# Tuning an antibody against a phosphopantetheine-binding protein

The target was a phosphopantetheine-binding protein from Pseudomonadota, possibly one domain of a longer chain: MNTELAQILGDILSVDRPLDGSESLSILGLDSLSVIRLVVKIEEDLHIRFPEEALQASTFLTVDSLSAVVSDLVKDAGI

The starting binder was an antibody Fv, with heavy and light variable domains: VH: QVQLVQSGAEVKKPGASVKVSCKASGYNLTDYAMNWVRQAPGQGLEWMGLINPRLGIINYAQKLQGRVTMTTDTSTSTAYMELRSLRSDDTAVYYCARTDESLSLEYWGQGTLVTVSS VL: DIQMTQSPSSLSASVGDRVTITCKASQNIRNYLGWYQQKPGKAPKRLIYSASSLQSGVPSRFSGSGSGTEFTLTISNLQPEDFATYYCQQGDSSPITFGQGTKLEIK

A model of the two together, with the target as the first chain:
């Protein structure tokens, strides 16, 4: 998982331990307000933009689902 | 320059509906949540809800659930808030306000007075 | 719902004074707190975000501090244009909630 993404997730979700990839983001505390906060922070800090197709509910189900999408977007941006 | 410009004042009877517009300029309307906040005369601020079109998120204050609809029209860069079944205690100034990542309200429209009188 | 309680409800101060407004949250909101100034007939204006970050264009005599459940807005070297009502706001949890306001009178 991208080191910056791990820090962003820890900050947004108030988790100070390593996150397991299978963990549910909603069980970790992600809700409609915090998902807004999360997306803006990811885009600003990682200098990427989620395309519309990446902003599906499935992207935000688990740590792994989000990490995979973000990893691909970082590679595509050449960062 | 980010600007939020709202529609003009409205006078309504109880039981009617009102739809307030908020035209955004200086940014892409779909990129940020638009909040609606109201303030009754001499009172504090009450959050009504938000819409984030890009994320497909709409979150209404529970006390208004069923009476409020928030929408956007991206072709005109305009957000809308419709409040139905108006009561006299819905008399307030209605604001649109854009949030940033902090979920505080960085930019505000000028406000729209809605008066509901029997 | 997270309740935000401001104190004092009103205060009077002289030009040049330092004033402090306190905001308490009913549960931990981390640093997701904003401060707003509102003058009669005008929309609120954001002063502080994330508890302590100063909004661009806001004079440095305004400062915010605190985290968790207790927060303060400090206005140093009070100016006549600082007469207004001040609100705190939490953005940690839905619904977004505001304090009841603090009316600052300048004498």
């Amino acid at each position: 998982m991208n080191t910056e993404l791990a820090q962003i997730l820890g900050d947004i979700l108030s988790v100070d331990r390593p996150l397991d990839g299978s963990e549910s983001l909603s069980i970790l505390g992600l809700d409609s307000l915090s998902v807004i906060r999360l997306v803006v922070k990811i885009e600003e800090d990682l200098h990427i933009r989620f395309p519309e197709e990446a902003l599906q509910a499935s992207t935000f189900l688990t740590v792994d689902s989000l990490s995979a999408v973000v990893s691909d977007l970082v590679k595509d941006a050449g960062i | 320059q980010v600007q939020l410009v709202q529609s003009g004042a409205e006078v309504k009877k109880p039981g009617a509906s009102v739809k307030v517009s908020c035209k955004a300029s200086g940014y892409n309307l779909t990129d940020y949540a638009m909040n609606w906040v109201r303030q009754a005369p001499g009172q504090g601020l009450e959050w009504m809800g938000l819409i984030n079109p890009r994320l497909g998120i709409i979150n209404y204050a529970q006390k208004l659930q069923g009476r409020v609809t928030m929408t956007t029209d991206t072709s005109t860069s305009t957000a809308y808030m419709e409040l139905r079944s108006l009561r006299s205690d819905d008399t307030a100034v209605y604001y649109c306000a854009r949030t940033d990542e902090s979920l505080s309200l960085e930019y505000w429209g000028q406000g729209t007075l809605v008066t509901v009188s029997s | 719902d997270i309740q935000m309680t401001q104190s004092p409800s009103s205060l009077s101060a002289s030009v040049g004074d330092r004033v402090t407004i306190t905001c308490k949250a009913s549960q931990n909101i981390r640093n997701y707190l904003g401060w707003y100034q509102q003058k009669p007939g005008k929309a609120p204006k954001r002063l502080i975000y994330s508890a302590s970050s100063l909004q661009s264009g806001v004079p440095s005599r305004f400062s915010g501090s605190g985290s968790g459940t207790e927060f303060t807005l400090t206005i140093s070297n009070l100016q006549p244009e600082d007469f207004a009502t001040y609100y705190c706001q939490q953005g940690d949890s839905s619904p977004i909630t505001f304090g009841q306001g603090t009316k600052l009178e300048i004498k």

The site centred on a helical stretch of the target, where Leu33, Val35, Ile36, Val39 and Val40 formed a hydrophobic patch. The target's Arg37 faced the light chain, while its Glu43 and Arg49 met the heavy chain.

All structures and binding effects here were computed, not measured, and may be mistaken. Residues are numbered sequentially along each chain. Each step modified the baseline, meaning the best design up to that point.

## Light Arg30→Asn

Light Arg30, in CDR-L1, hydrogen-bonded to the target's Ser14 and the backbone of Asp11 and Ile12, but sat near the similarly charged Arg37. Relative to the baseline, the Asn variant was predicted to bind about the same, and it was not kept.

Asn only grazed Ser14. Relief from charge repulsion may have offset the lost hydrogen bonds.

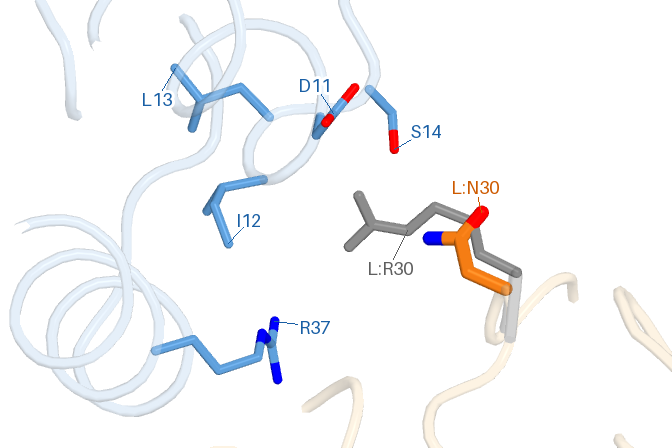
Light Arg30→Asn near target Asp11, Ile12, Ser14 and Arg37, with the old side chain gray, the new one orange and target residues blue. Each close-up shows one of several predicted models, with close polar atoms joined by dashes; a bond that most other predictions lack is treated as absent in the text.

## Heavy Arg54→Ile

Heavy Arg54, in CDR-H2, formed a salt bridge with target Glu43, hydrogen-bonded to the Phe50 backbone and lay against Arg49 and Leu55. For Ile, the computed verdict was strongly unfavorable.

The variant could not be placed reliably on the target. A short hydrocarbon side chain can make neither polar interaction, which probably cost the loop an anchor.

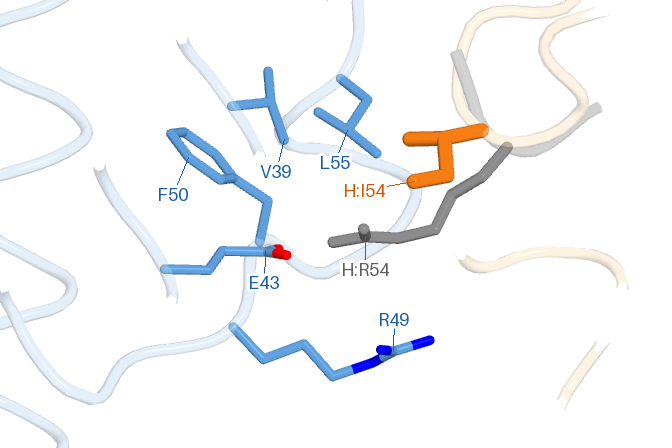
Heavy Arg54→Ile, overlaid on the earlier design's pose, with target Glu43, Arg49, Phe50 and Leu55.

## Heavy Asn59→Gly

Heavy Asn59, in CDR-H2, hydrogen-bonded to target Ser32. Once Gly was introduced, the antibody became a weaker binder in the prediction.

Gly hardly reached Ser32. New contacts from light Ser94 to target Asp31 and from light Ile96 to target Leu33 did not compensate. Removing the side chain may have left a gap or loosened the backbone.

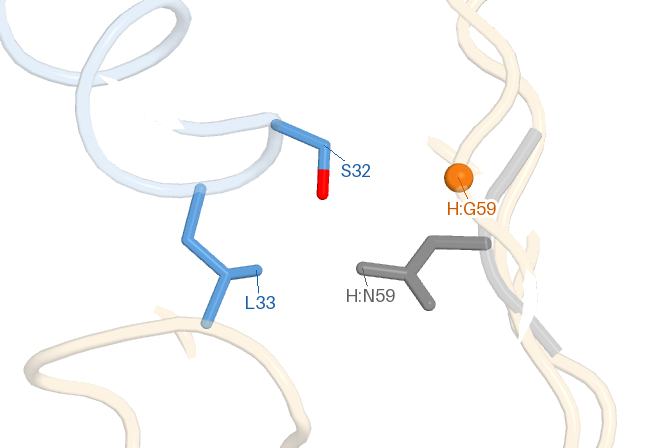
Heavy Asn59→Gly beside target Ser32 and Leu33.

## Heavy Leu55→Glu / heavy Leu103→Trp / light Tyr32→Glu

Heavy Leu55 rested on target Ile36, Val39 and Leu55. Heavy Leu103, in CDR-H3, touched target Leu33 and Arg37, and light Tyr32 also lay against Arg37. Carrying all three substitutions, the binder was severely impaired in predicted binding.

No dependable binding geometry emerged. Charge on a hydrophobic patch, a bulky indole and the loss of an aromatic contact were all plausible liabilities, but their effects could not be separated.

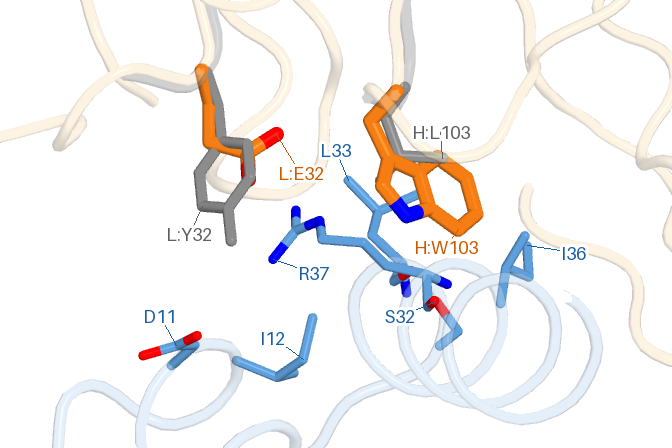
Heavy Leu103→Trp and light Tyr32→Glu, overlaid on the earlier design's pose, with target Leu33, Ile36 and Arg37.

## Heavy Leu50→Phe

Heavy Leu50, at the start of CDR-H2, nestled against target Leu33 and Ile36. Set against the baseline, Phe was predicted to be weaker.

Its placement was too uncertain to read contacts from. A rigid ring may fit poorly in a space that suited branched Leu.

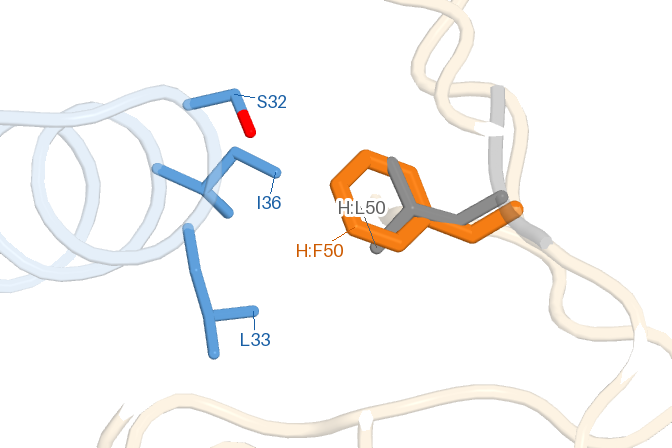
Heavy Leu50→Phe near target Leu33 and Ile36.

## Light Arg30→Gly

This substitution removed the side chain that hydrogen-bonded to target Asp11, Ile12 and Ser14. The computed result pointed to a loss in affinity.

Gly made no lasting contact with the target. Since Asn had given up the same hydrogen bonds without penalty, the cost may have come from a more flexible loop or from having no side chain at all.

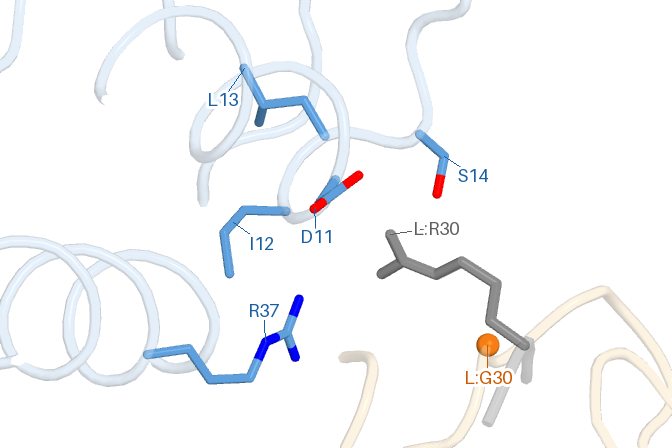
Light Arg30→Gly near target Asp11, Ile12 and Ser14.

## Heavy Asn59→Val

Here Val replaced the amide that hydrogen-bonded to target Ser32. Relative to the baseline, the variant was predicted to bind better, and it became the new baseline.

Val only brushed Ser32, so direct contacts did not explain the gain. The hydrogen bond was evidently dispensable. Unlike Gly, a β-branched residue may have steadied the local backbone.

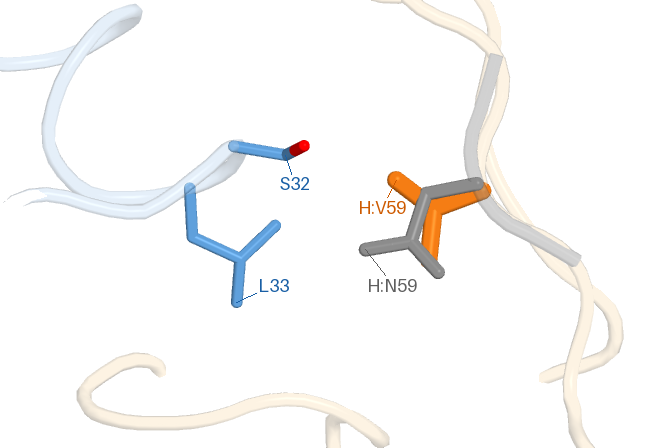
Heavy Asn59→Val beside target Ser32 and Leu33.

## Heavy Arg54→Lys

Heavy Arg54 still linked target Glu43 and the Phe50 backbone while touching Arg49 and Leu55. With Lys in its place, the predicted verdict was unfavorable.

Lys preserved both the salt bridge and the backbone hydrogen bond, and it lay against Phe50 and Leu55 instead of Arg49 and Leu55. Such similar contacts offered no clear reason for the drop.

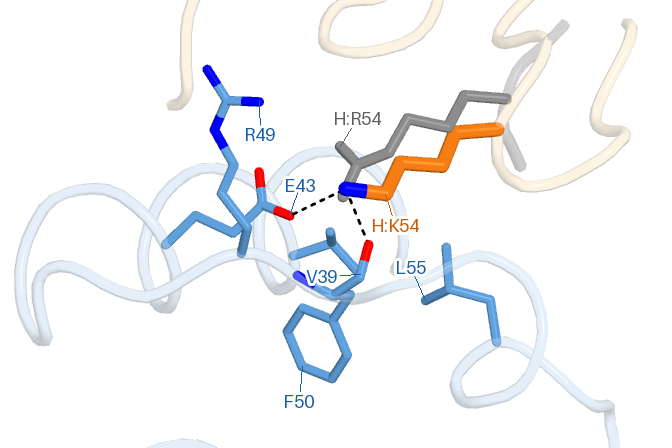
Heavy Arg54→Lys with target Glu43, Arg49, Phe50 and Leu55.

## Heavy Leu50→Met

Heavy Leu50 contacted target Leu33 and Ile36. Once Met was introduced, the antibody was expected to bind less tightly.

Met touched the same two residues, so the contacts alone did not account for this. Its flexible, unbranched chain may have filled the space less snugly.

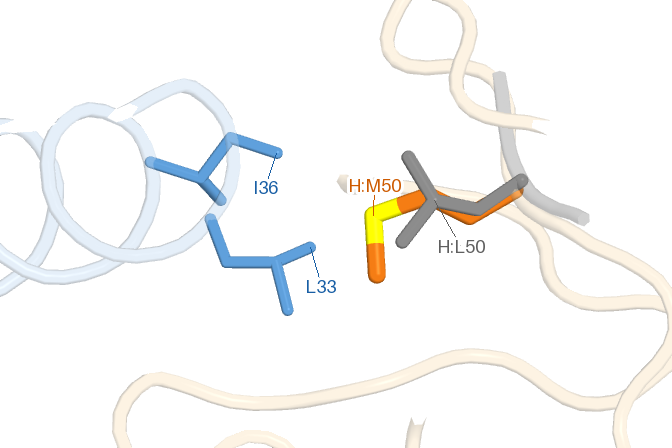
Heavy Leu50→Met against target Leu33 and Ile36.

## Heavy Asn52→Phe / heavy Thr99→Ser / light Gly91→Ala

Heavy Asn52, in CDR-H2, touched target Ile36, while heavy Thr99, in CDR-H3, had no stable contact. Light Gly91, in CDR-L3, hydrogen-bonded through its backbone to target Arg37. Carrying these substitutions, the binder was improved in predicted binding, and all three joined the baseline.

Phe52 rested on Ile36, Ser99 stayed off the target and Ala91 kept the backbone bond. Heavy Tyr32, Leu55 and Glu101 picked up target Val40, Val35 and Lys41, respectively, while heavy Leu50 lost Leu33. An aromatic ring plausibly suited the hydrophobic patch better than an amide, but no single substitution could be credited.

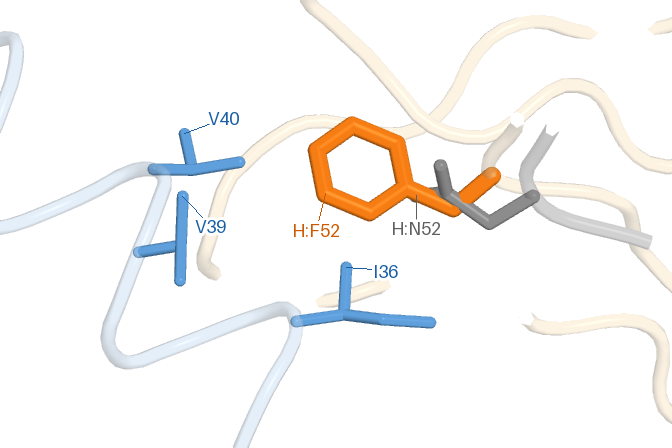
Heavy Asn52→Phe near target Ile36, Val39 and Val40.

## Heavy Ala33→Pro

Heavy Ala33, in CDR-H1, made only glancing contact with target Ile36. Against the baseline, Pro came out weaker in the prediction.

Pro was just as marginal a contact, but neighbouring heavy Tyr32 lost its packing on target Val40 and its hydrogen bond to Glu44. Heavy Arg54 also lost its bond to the target's Phe50 backbone. Proline's constrained backbone may have shifted the loop.

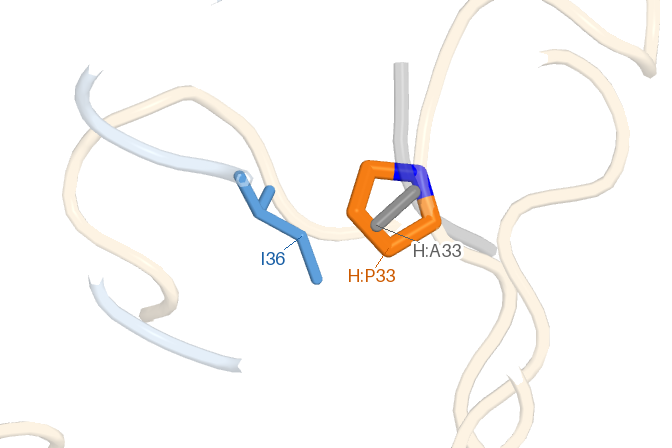
Heavy Ala33→Pro beside target Ile36.

## Heavy Ala33→Val / heavy Arg54→Asn / light Asp92→Glu

Heavy Ala33 skimmed target Ile36, heavy Arg54 paired with Glu43 and the Phe50 backbone, and light Asp92 lightly touched Leu33 and Arg37. The prediction for this combination was a large loss in affinity.

Val33 now pressed on Ile36 and Glu92 made a backbone hydrogen bond to Arg37, but Asn54 merely grazed target Leu55. Heavy Tyr32 lost target Val40 and Glu44, and heavy Glu101 lost Lys41. The missing salt bridge was a likely contributor, as with Ile54, although Asn was not tested alone.

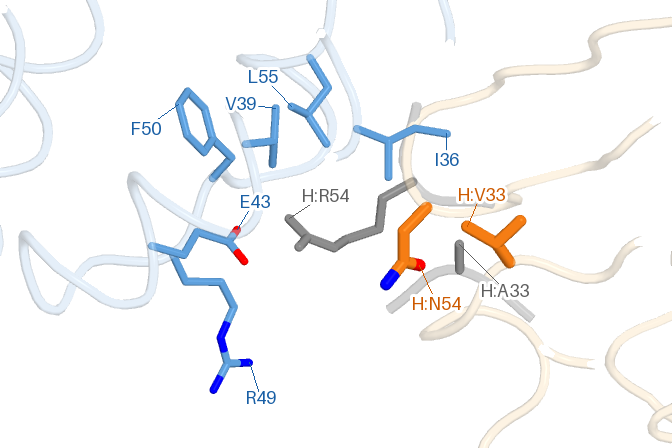
Heavy Arg54→Asn and heavy Ala33→Val with target Ile36, Glu43, Arg49, Phe50 and Leu55.

## Heavy Leu50→Tyr

In this baseline, heavy Leu50 touched only target Ile36. Relative to it, the Tyr variant was predicted to bind worse.

Tyr reached both Leu33 and Ile36, and heavy Phe52 gained target Val40. However, heavy Arg54 came away from target Arg49, and heavy Leu55 from Val39. The ring may have displaced the rest of CDR-H2, consistent with Phe's poor showing here.

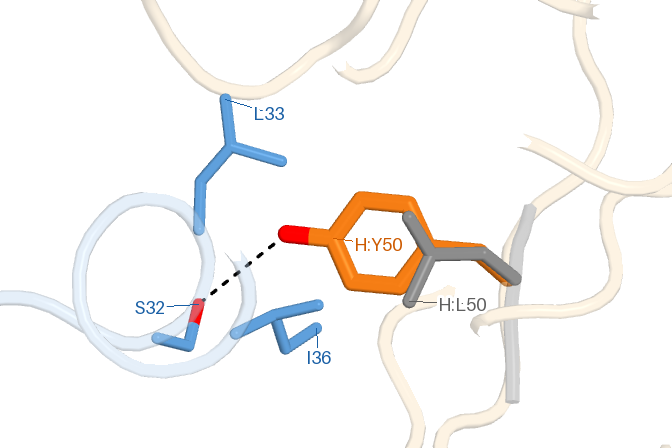
Heavy Leu50→Tyr near target Ser32, Leu33 and Ile36.

## Heavy Phe52→Arg / heavy Leu55→Val / heavy Leu103→Met

Heavy Phe52 sat on target Ile36, heavy Leu55 spanned target Val35, Ile36, Val39 and Leu55, and heavy Leu103 met Leu33 and Arg37. For this trio, the computed verdict was sharply unfavorable.

Arg52 still touched Ile36, Val55 kept only target Val39 and Leu55, and Met103 moved to Ile36. Heavy Ile57 gained target Val35, but heavy Tyr32 lost Val40 and Glu44, and heavy Arg54 lost target Leu55. Added charge and thinner coverage of the hydrophobic patch may both have hurt.

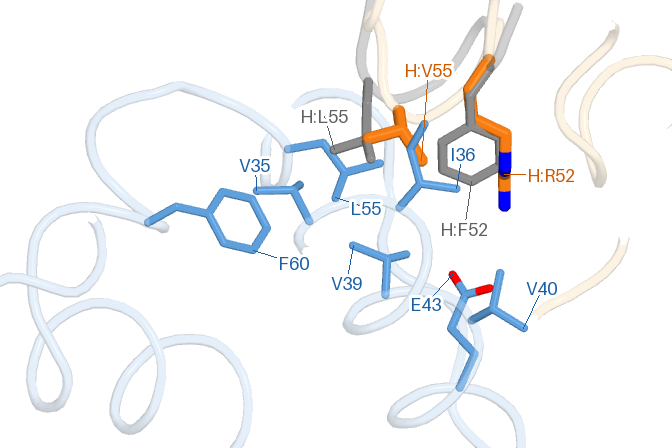
Heavy Leu55→Val and heavy Phe52→Arg with target Val35, Ile36, Val39 and Leu55.

## Heavy Arg54→Lys alongside heavy Phe52, heavy Ser99 and light Ala91

Heavy Arg54 again bridged to target Glu43, bonded to the Phe50 backbone and touched Arg49 and Leu55. Once Lys was introduced, the antibody was predicted to be a tighter binder, and this became the baseline.

Lys kept the salt bridge and lay along target Glu43 and Leu55, still near Arg49 but without the Phe50 bond. Heavy Phe52 gained target Val40 and heavy Leu103 gained Ile36, while heavy Leu55 gave up Ile36 and Val39. The same substitution had scored worse before the three accompanying residues arrived, so its value apparently depended on how they seated the loops.

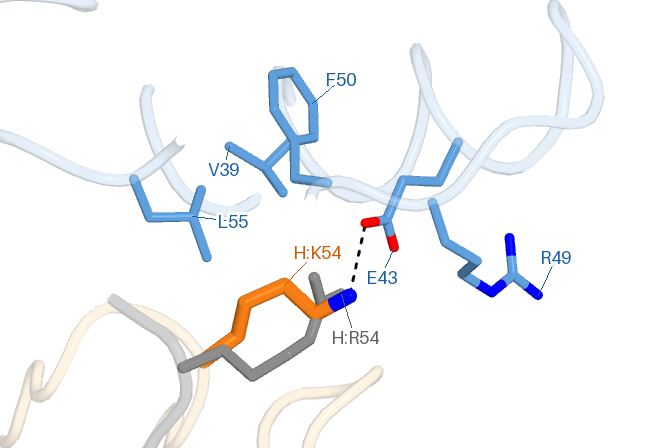
Heavy Arg54→Lys near target Val39, Glu43, Arg49 and Leu55.

## Heavy Glu101→Arg

Heavy Glu101, in CDR-H3, lay against target Val40 and Lys41. Carrying Arg, the binder was impaired in predicted binding.

Arg kept both contacts and added salt bridges to target Glu44 and Asp45, so the loss was not obvious from the structure. Exposed salt bridges often contribute little, and a positive charge near the target's Lys41 and Arg37 may have outweighed them.

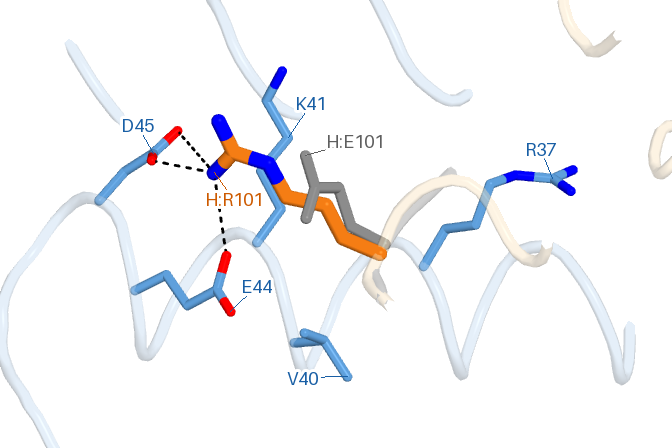
Heavy Glu101→Arg among target Arg37, Val40, Lys41, Glu44 and Asp45.

## Heavy Tyr32→Asn

Heavy Tyr32, in CDR-H1, covered target Val40 and Glu44 and hydrogen-bonded to the latter. Next to the baseline, Asn was computed to be weaker.

Asn held no consistent contact, probably because it was too short. Heavy Leu55 regained target Val39, but heavy Leu103 lost Ile36.

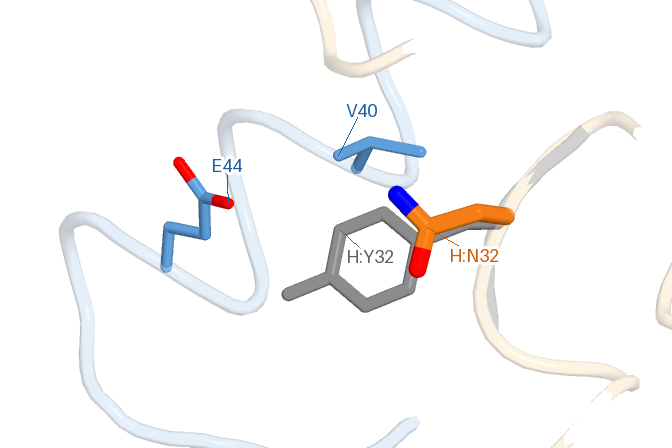
Heavy Tyr32→Asn near target Val40 and Glu44.

## The resulting design

The best design carried heavy Asn52→Phe / Arg54→Lys / Asn59→Val / Thr99→Ser and light Gly91→Ala. It was predicted to bind far better than the starting antibody, with a confidently modelled interface.

Its sequence was: VH: QVQLVQSGAEVKKPGASVKVSCKASGYNLTDYAMNWVRQAPGQGLEWMGLIFPKLGIIVYAQKLQGRVTMTTDTSTSTAYMELRSLRSDDTAVYYCARSDESLSLEYWGQGTLVTVSS VL: DIQMTQSPSSLSASVGDRVTITCKASQNIRNYLGWYQQKPGKAPKRLIYSASSLQSGVPSRFSGSGSGTEFTLTISNLQPEDFATYYCQQADSSPITFGQGTKLEIK

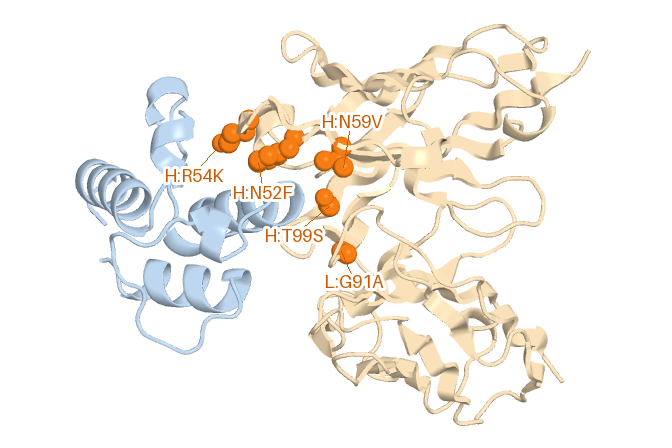
The final complex, with the target pale blue, the binder pale orange and side chains that differ from the start shown as orange spheres.

## What this target wants from a binder

The predictions favored well-fitted hydrophobic side chains around target Ile36. Heavy Phe52 covered Ile36, Val39 and Val40, supported on Ile36 by heavy Leu50, Ile57 and Leu103, while heavy Leu55 met target Val35, Leu55 and Phe60. At heavy 50, Leu beat Phe, Tyr and Met. Combinations that put charge at heavy 52 or 55 fared very badly.

At the edge of the patch, the models favored a long, positive residue at heavy 54 to pair with target Glu43, with Lys or Arg preferred depending on the surrounding sequence. They also favored Tyr at heavy 32, reaching target Val40 and Glu44, and Glu over Arg at heavy 101. Heavy Asp31 paired with target Arg49 in both the starting and final designs, while light Tyr32 and the backbone of light 91 held target Arg37.

Peripheral hydrogen bonds appeared more negotiable: heavy 59 did better as Val, and light 30 tolerated Asn. The predictions argued against Gly at either position, Pro at heavy 33 and an uncharged residue at heavy 54.